A phenylalanine ring, set on a helix among mostly charged and polar neighbours, marks the binding site on this target, a bacterial protein of the ferritin-like Dps family. The binder is a minibinder of 76 residues with three helices. Every structure and every effect on binding described here is computed, and none has been measured.

Target sequence: MTSDYVRETENGSESSTGLSVHAMPEISGELRRLLADVFGLYLKTKSFHWHMTGRHFRDYHLFLDEHATQIFAMTDAIAERARKLGGATLRSIGDIARHQRFADNDDAQLSPGDMLSELRDDNTGLVRFLRGAHGVCDKHGDVATTSLIETWIDETERRAWFLSEIASEA

Starting binder: DAEKIYQKLNKLLRVVRHLVFASFAGDDPKDVKKGAKKAKKQLKKLIKKLDKNKGDDSYKRARKLAKRIEKLLKKI

Modelled complex:
Amino acid sequence: MTSDYVRETENGSESSTGLSVHAMPEISGELRRLLADVFGLYLKTKSFHWHMTGRHFRDYHLFLDEHATQIFAMTDAIAERARKLGGATLRSIGDIARHQRFADNDDAQLSPGDMLSELRDDNTGLVRFLRGAHGVCDKHGDVATTSLIETWIDETERRAWFLSEIASEA
Amino acid sequence: DAEKIYQKLNKLLRVVRHLVFASFAGDDPKDVKKGAKKAKKQLKKLIKKLDKNKGDDSYKRARKLAKRIEKLLKKI
């Protein structure tokens, strides 16, 4: 729905953010899905951190906590960017569950190698989602959101790289 | 044996998870459809082998993994 202010200023005015009226719902939708993904991945990473065992326990336990910290740090920036654009964002654990694109894994019998392999693939999947969101934002000229996403892509690729090197040996 | 089937299911799980991620990202839709069909056929064959060993606890992890792959394929 176009606001009455935008309709009243039809002489080439865009929304208050400088984006087209079609951009904000699309970008906010992408950010909402990413936020759910990031929360889901955070919890899974913490769960594997809590349940980590084995001969490399100290290394993997600390390593996954570092990854969880990096992932959690994205949440506020994603949510606030959506709010700056005038979009709503997630309100509950139920919203996370409904919007995340990752599958939970509650298996109590996962080996350390299975945990690392799962997280490697999830971080690779997050890169794909970030690239998709980047394309939507770039199409609409939302340079502030693309700048954030580009940073997150590099950080996520680094997590995937570290996990890949460790999982190949595990 | 159970270990060989489990390893085949792990390889299939990796393929299917990448197809799910690509599907959600809107990437390569024709390749995703082809890959999903191939994965379903592979899974069906492996499930038949698991069914021949129904009740054998050494196949428990493989049966669990097969169910997970089946759920993932439904998301495509």

That phenylalanine is the target's Phe129, and in the starting model it meets Phe21 and Phe24 from the binder's first helix. On the same helix, Arg14 pairs with target Asp121, and Arg17 with target Asp121 and Asp122. In the following loop, Asp27 pairs with target Arg128. From the binder's third helix, Arg61, Lys64 and Arg68 form salt bridges with target Asp114, Asp107 and Glu118, respectively. All mutations are in the binder, and each candidate is compared with its parent, the best design up to that point.

What does Ala25Gly/Arg61Met do to the starting design? It is predicted to be very harmful. In the parent, Ala25 on the first helix rests against target Arg128, and Arg61 pairs with target Asp114; the candidate cannot be placed reliably on the target. Glycine tends to loosen a helix and methionine cannot form a salt bridge, so either mutation could be responsible.

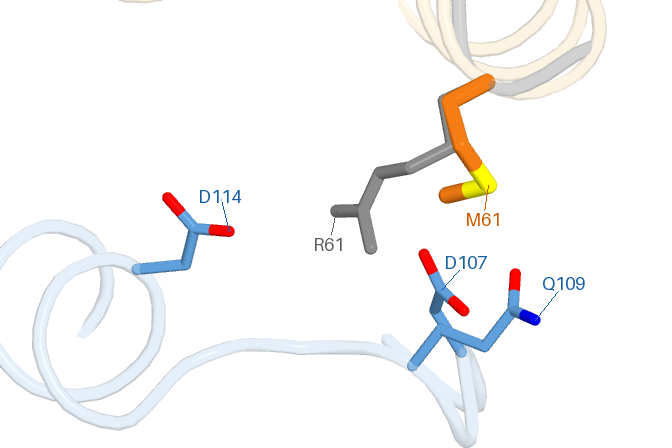
Arg61Met, overlaid on the parent's pose near target Asp107, Gln109 and Asp114, with the old side chain gray, the new one orange and target residues blue. These views use one predicted model apiece and draw its polar contacts as dashes; only those that persist from model to model count as bonds in the text.

How does Ala22Gly/Arg61Ile compare with the same parent? It ranks far lower. Position 22 on the first helix only grazes target Arg128 with either residue, while Ile61 trades the salt bridge to target Asp114 for a faint contact with Gln109. The lost charge pair is a plausible cause, though this candidate also puts a glycine into a helix.

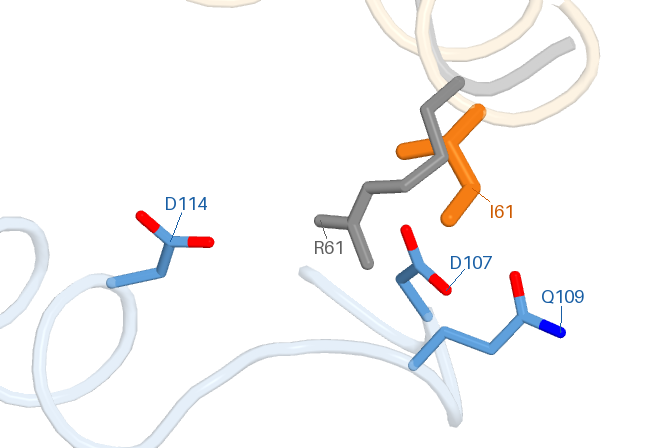
Arg61Ile beside target Asp107, Gln109 and Asp114.

What happens with Arg68His, on the third helix? It is expected to reduce affinity sharply. Arg68 lies against target Asn105 and pairs with Glu118, despite the nearby positive charge of target Lys44. With histidine, no dependable binding arrangement emerges. The shorter, mostly neutral side chain probably cannot sustain the link to Glu118.

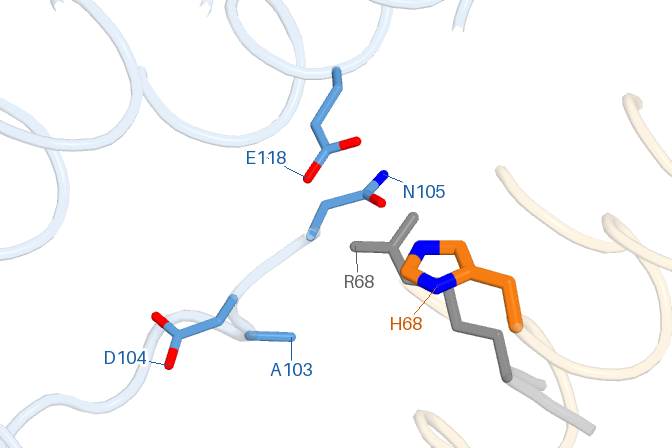
Arg68His with target Ala103, Asp104, Asn105 and Glu118.

And the same exchange on the first helix, Arg14His? This candidate is predicted to bind better and becomes the parent. Arg14 forms a salt bridge with target Asp121 but also presses against the like-charged Arg120 of the target. His14 keeps a link to Asp121 through a hydrogen bond, and relief from that repulsion may explain the gain.

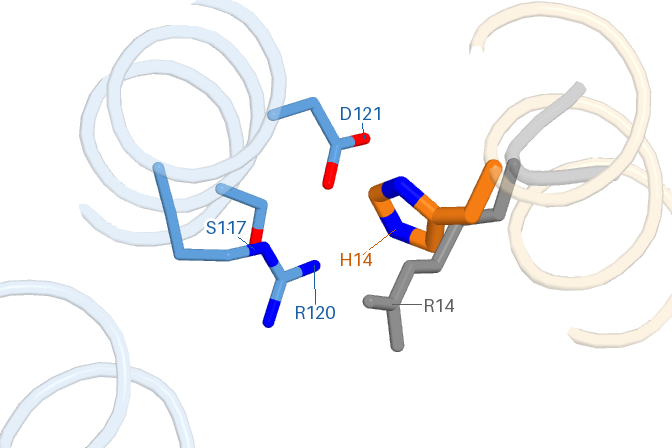
Arg14His among target Ser117, Arg120 and Asp121.

Where does His14Arg/Phe21Ile/Phe24Leu/Val32Ile rank? It ranks much lower than the parent. Arg14 again sits close to target Arg120. Ile21 retains contact with target Gly125 and Phe129 but loses Phe102, Asp121 and Asp122, and binder Arg17 loses its hydrogen bond to the backbone of target Glu118. Leu24 still meets target Arg101 and Phe129, while position 32, on the second helix, has no lasting target contact. Positions 14 and 21 are the likeliest causes, although neither is isolated here.

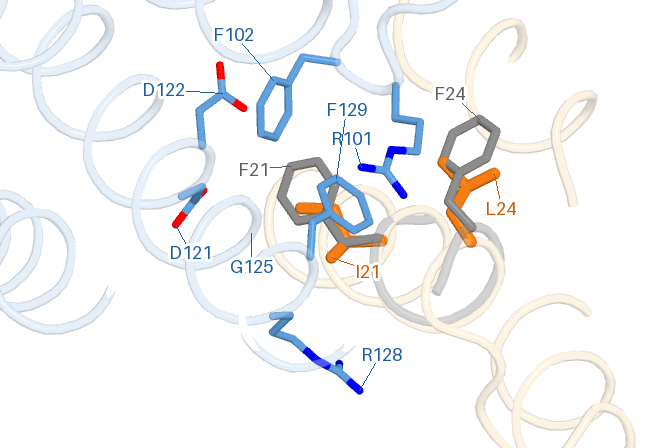
Phe21Ile and Phe24Leu with target residues including Arg101, Phe102, Gly125 and Phe129.

What is the effect of Ala22Ile/Arg68Ile? The predicted effect is strongly negative. The parent's Ala22 sits against target Arg128, and its Arg68 engages target Asn105 and Glu118. The candidate's placement is too uncertain to assign new contacts. Isoleucine cannot replace the charge at position 68, which fits the Arg68His result, but added bulk at position 22 may also contribute.

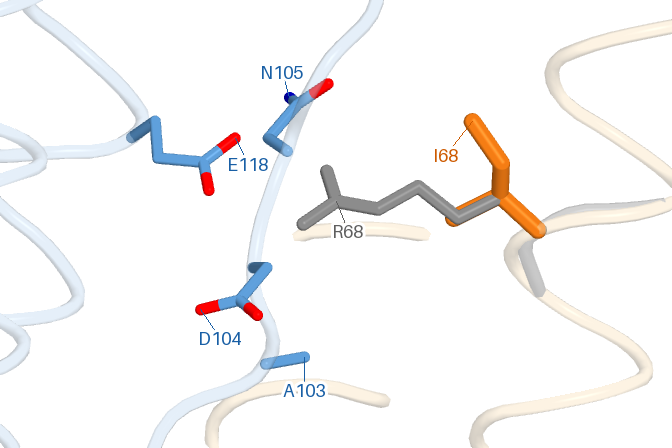
Arg68Ile, overlaid on the parent's pose, with target Ala103, Asp104, Asn105 and Glu118.

How does the first helix respond to Arg17Tyr/Phe21Trp? The pair is predicted to be very harmful. In the parent, Arg17 forms salt bridges with target Glu118, Asp121 and Asp122, and Phe21 lies across target Gly125, touching Phe102 and Phe129. The candidate yields no trustworthy model of the complex. Tyrosine brings no positive charge to the acidic cluster, and tryptophan may be too large for its place, but these effects cannot be separated.

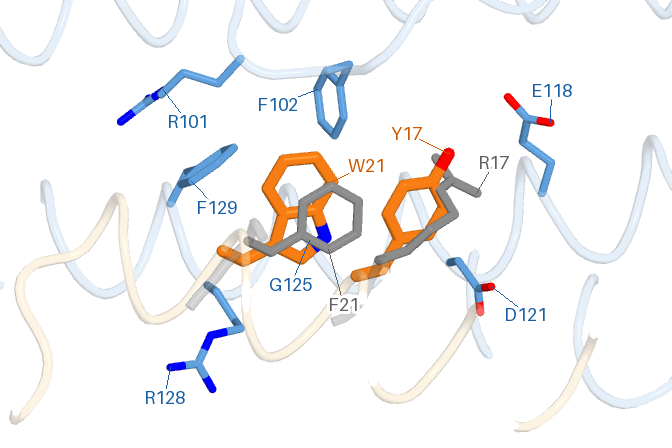
Arg17Tyr and Phe21Trp with target residues including Phe102, Glu118, Asp121 and Phe129.

What follows from His18Met/Lys75Arg? It is expected to enhance affinity, and both mutations are carried forward. On the first helix, His18 leans on target Thr124, whereas Met18 lies against Asp121. Near the end of the third helix, Lys75 brushes target Ala103, whereas Arg75 brushes the loop from Gln100 to Ala103. Binder Ala25 also eases away from target Arg128. A flexible methionine or a broader arginine tip may fit better, but these modest changes do not clearly explain the gain.

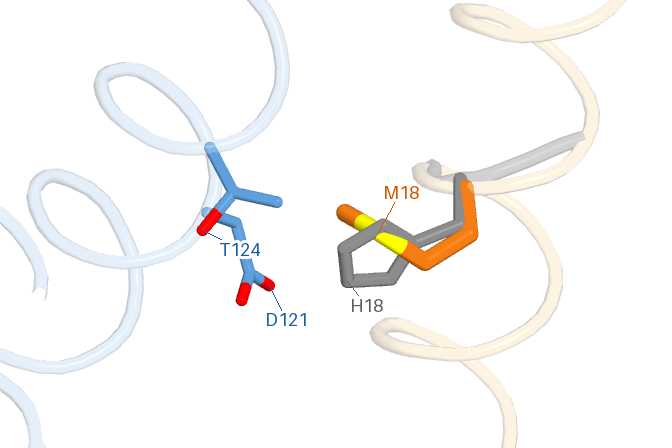
His18Met next to target Asp121 and Thr124.

How does Gln42Glu/Asp57Ser fare? It is predicted to be harmless but no improvement, so the parent stays. Position 42 on the second helix and position 57 on the third make no persistent contact with the target before or after mutation, which is probably why altering their charges matters so little.

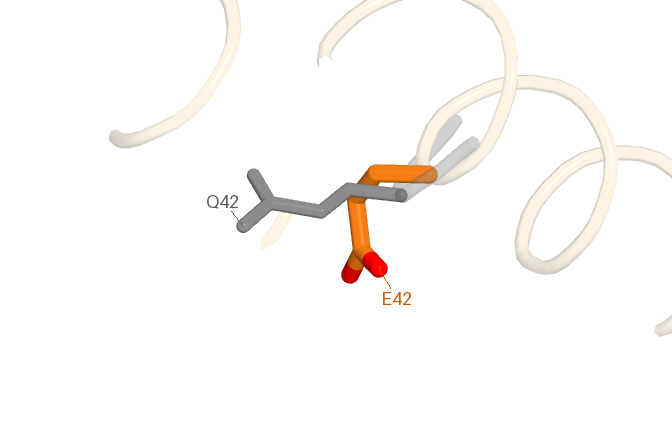
Gln42Glu, with no target residue close enough to be drawn.

What does Asp27Glu do in the binder's loop? Predicted binding is essentially unchanged, and the mutation is not kept. Both acids form a salt bridge with target Arg128. The loop and the long arginine side chain presumably have enough freedom to accommodate an extra methylene group.

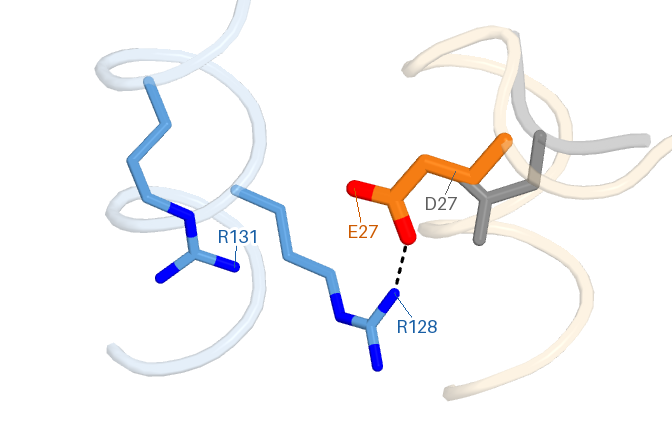
Asp27Glu with target Arg128 and Arg131.

How does Phe21Leu compare with the parent? It is predicted to bind far worse. Like isoleucine earlier, leucine reaches target Gly125 and Phe129 but gives up Phe102, Asp121 and Asp122. Binder Lys64 also stops resting against target Asp107. Because this mutation stands alone, it suggests that hydrophobicity is not enough at position 21: the broad, flat ring seems to cover a surface that a branched aliphatic chain cannot.

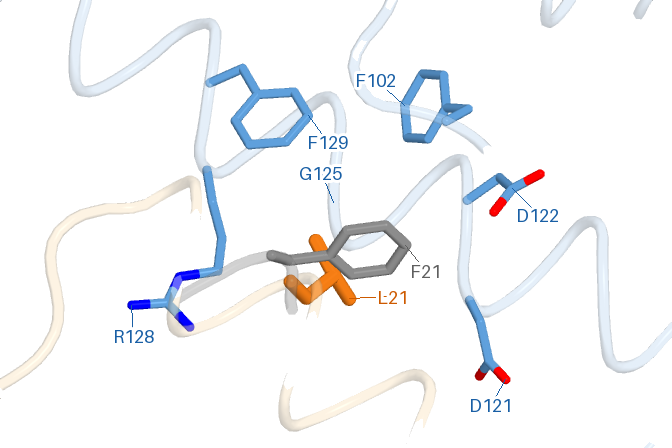
Phe21Leu with target Phe102, Asp121, Asp122, Gly125, Arg128 and Phe129.

What comes of Arg17Asp/Asp27Phe? The predicted effect is large and negative. The parent uses Arg17 to engage target Glu118, Asp121 and Asp122, and Asp27 to engage target Arg128; the candidate has no well-defined bound position. An aspartate facing that acidic cluster would probably be repelled, although losing the loop's salt bridge could add to the damage.

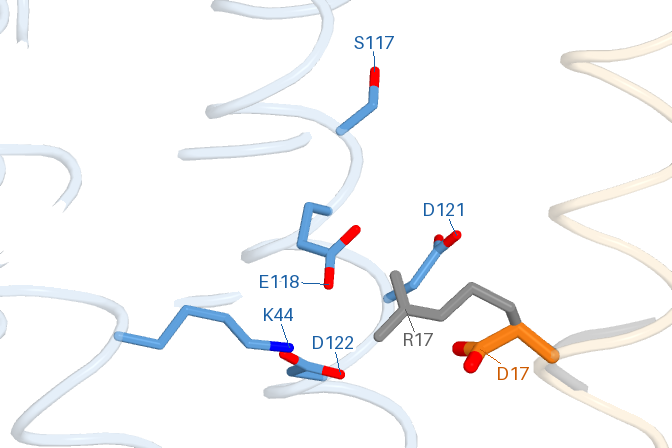
Arg17Asp, overlaid on the parent's pose, with target Lys44, Ser117, Glu118, Asp121 and Asp122.

Where does Lys64His, on the third helix, rank? It comes out about level with the parent, which is retained. Lys64 lies against target Asp107 and forms a salt bridge with it. His64 stays against the same residue and forms a hydrogen bond instead, so a full positive charge appears dispensable here.

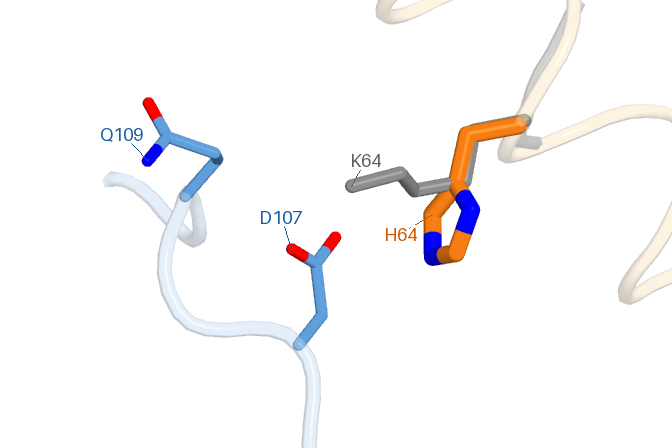
Lys64His near target Asp107 and Gln109.

What is the outcome of Phe24Pro/Arg75Lys? It is expected to reduce affinity. Pro24 still meets target Arg101 and Phe129, Lys75 skims only Ala103 of the target loop, and binder Ala25 settles back against target Arg128. Proline offers less surface than phenylalanine and lacks the backbone NH that helices use for hydrogen bonding. That could explain the decline, but so could reversing the earlier mutation at position 75.

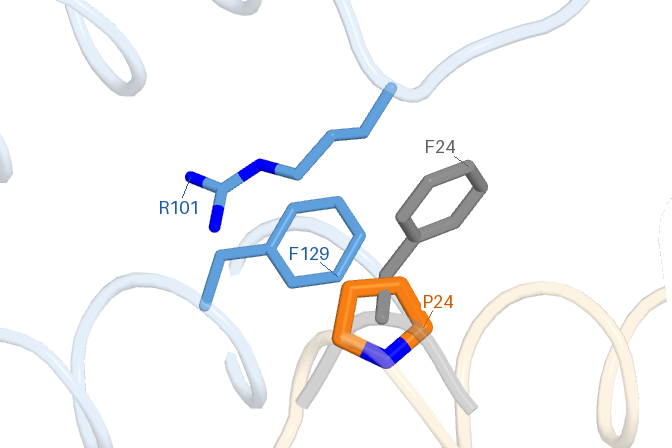
Phe24Pro with target Arg101 and Phe129.

How does the design respond to Phe21Arg? This mutation is predicted to be severely harmful. The parent's ring spans the target surface around Phe102, Gly125 and Phe129, and with arginine the complex cannot be modelled with confidence. Although target Asp121 and Asp122 are nearby, a flexible, charged chain is probably a poor substitute on this largely nonpolar patch.

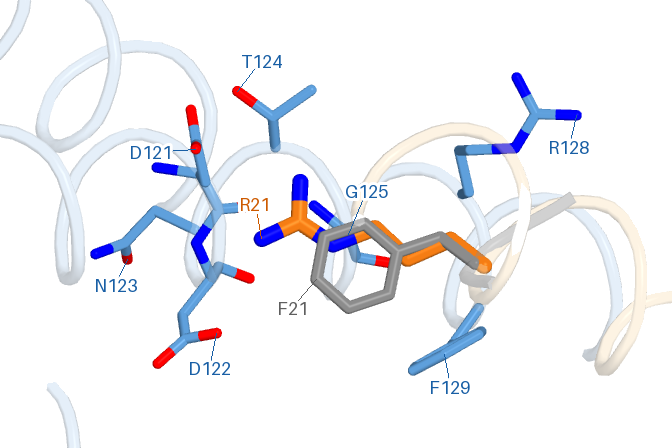
Phe21Arg, overlaid on the parent's pose, with target residues including Asp121, Asp122, Gly125 and Phe129.

What about Lys64Tyr? The predicted effect is neutral, and the parent stays. Tyr64 remains against target Asp107, replacing the salt bridge with a hydrogen bond to its backbone, while binder Arg75 gains a hydrogen bond to the backbone of target Phe102. As with histidine, the exchanged interactions may balance, or position 64 may simply contribute little.

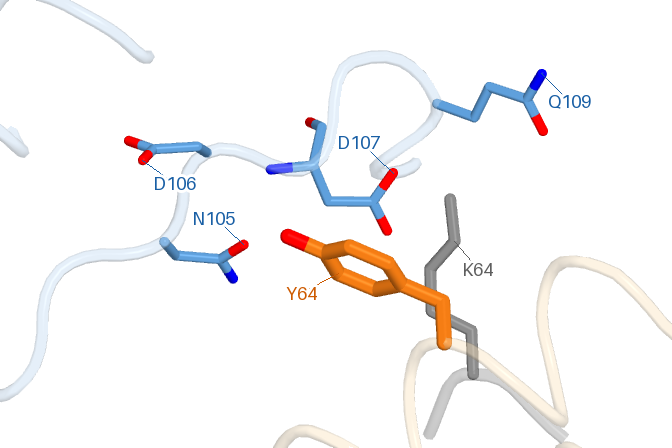
Lys64Tyr with target Asn105, Asp106, Asp107 and Gln109.

What does Ala25Ser do at the end of the first helix? It is predicted to be harmless, with no gain, and is not carried forward. Ala25 only grazes target Arg128 and Phe129, whereas Ser25 sits more closely against Arg128. Its hydroxyl picks up no hydrogen bond with the target, which may be why so little changes.

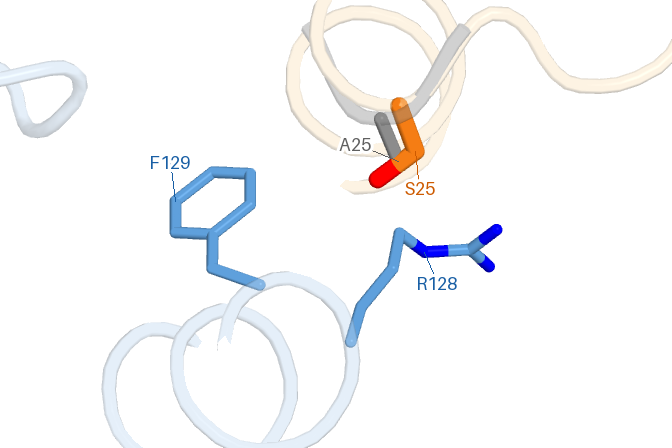
Ala25Ser beside target Arg128 and Phe129.

How does Tyr6Leu/Asn10Arg/Ala25Glu/Lys64Glu fare? The combination is predicted to be helpful, and all four mutations are kept. On the first helix, Leu6 gives up the tyrosine's hydrogen bond to target Asp114, but Arg10 forms a salt bridge with that residue, which Asn10 hardly reaches. Glu25 pairs with target Arg101 and lies against Arg128 and Phe129. Glu64 replaces an attraction to target Asp107 with a like charge, yet binder Arg61 now pairs with Asp107 and rests on target Gln109. The new charge pairs plausibly outweigh the losses, though no single mutation can take the credit.

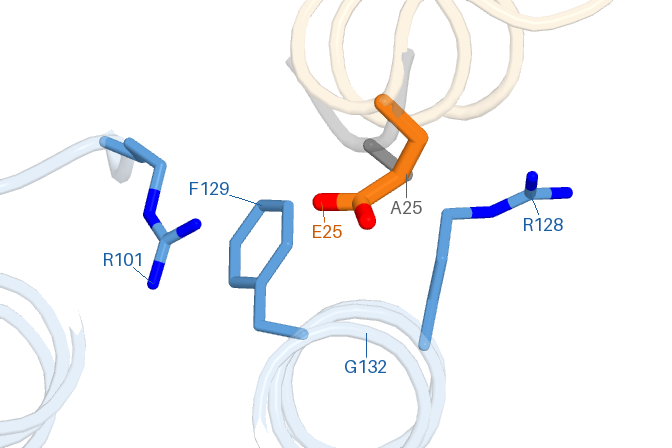
Ala25Glu with target Arg101, Arg128, Phe129 and Gly132.

This last candidate is the best design overall. It carries Tyr6Leu/Asn10Arg/Arg14His/His18Met/Ala25Glu/Lys64Glu/Lys75Arg, is predicted to bind far better than the starting design, and has a confidently modelled interface.

Final binder: DAEKILQKLRKLLHVVRMLVFASFEGDDPKDVKKGAKKAKKQLKKLIKKLDKNKGDDSYKRARELAKRIEKLLKRI

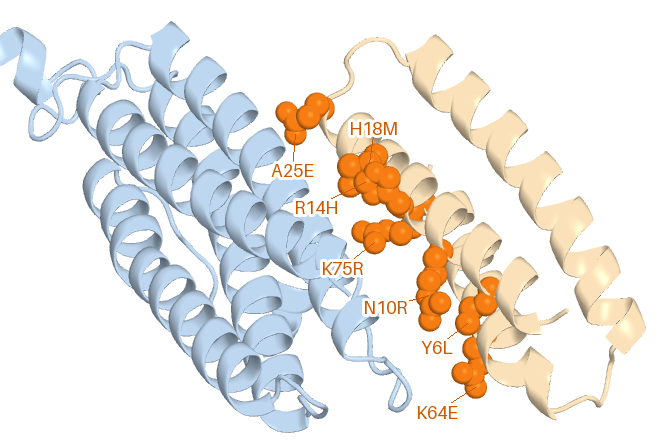
The whole final complex, with the target pale blue, the binder pale orange and the side chains that differ from the start as orange spheres.

For this target, the predictions favor an aromatic centre surrounded by matched charges. Binder position 21 does best with phenylalanine, lying over target Phe102, Gly125 and Phe129; leucine and arginine each rank far lower, and phenylalanine is also the safest choice at position 24. Arginine is preferred at position 68, facing target Glu118. It also appears important at position 17, facing target Glu118, Asp121 and Asp122, and at position 61, facing target Asp114 or Asp107, although that evidence comes from combined mutations. At position 14, histidine is favored over arginine, probably because it reaches target Asp121 without repelling Arg120.

Around this centre, the binder's Arg10, Met18, Glu25 and Arg75 belong to favorable combinations, with their individual contributions unresolved. Position 27 accepts either acid, and position 64 tolerates varied side chains. The predictions argue against shrinking or charging the ring at position 21 and against removing the arginines at positions 17, 61 and 68. More tentatively, they also discourage glycine or proline in the first helix.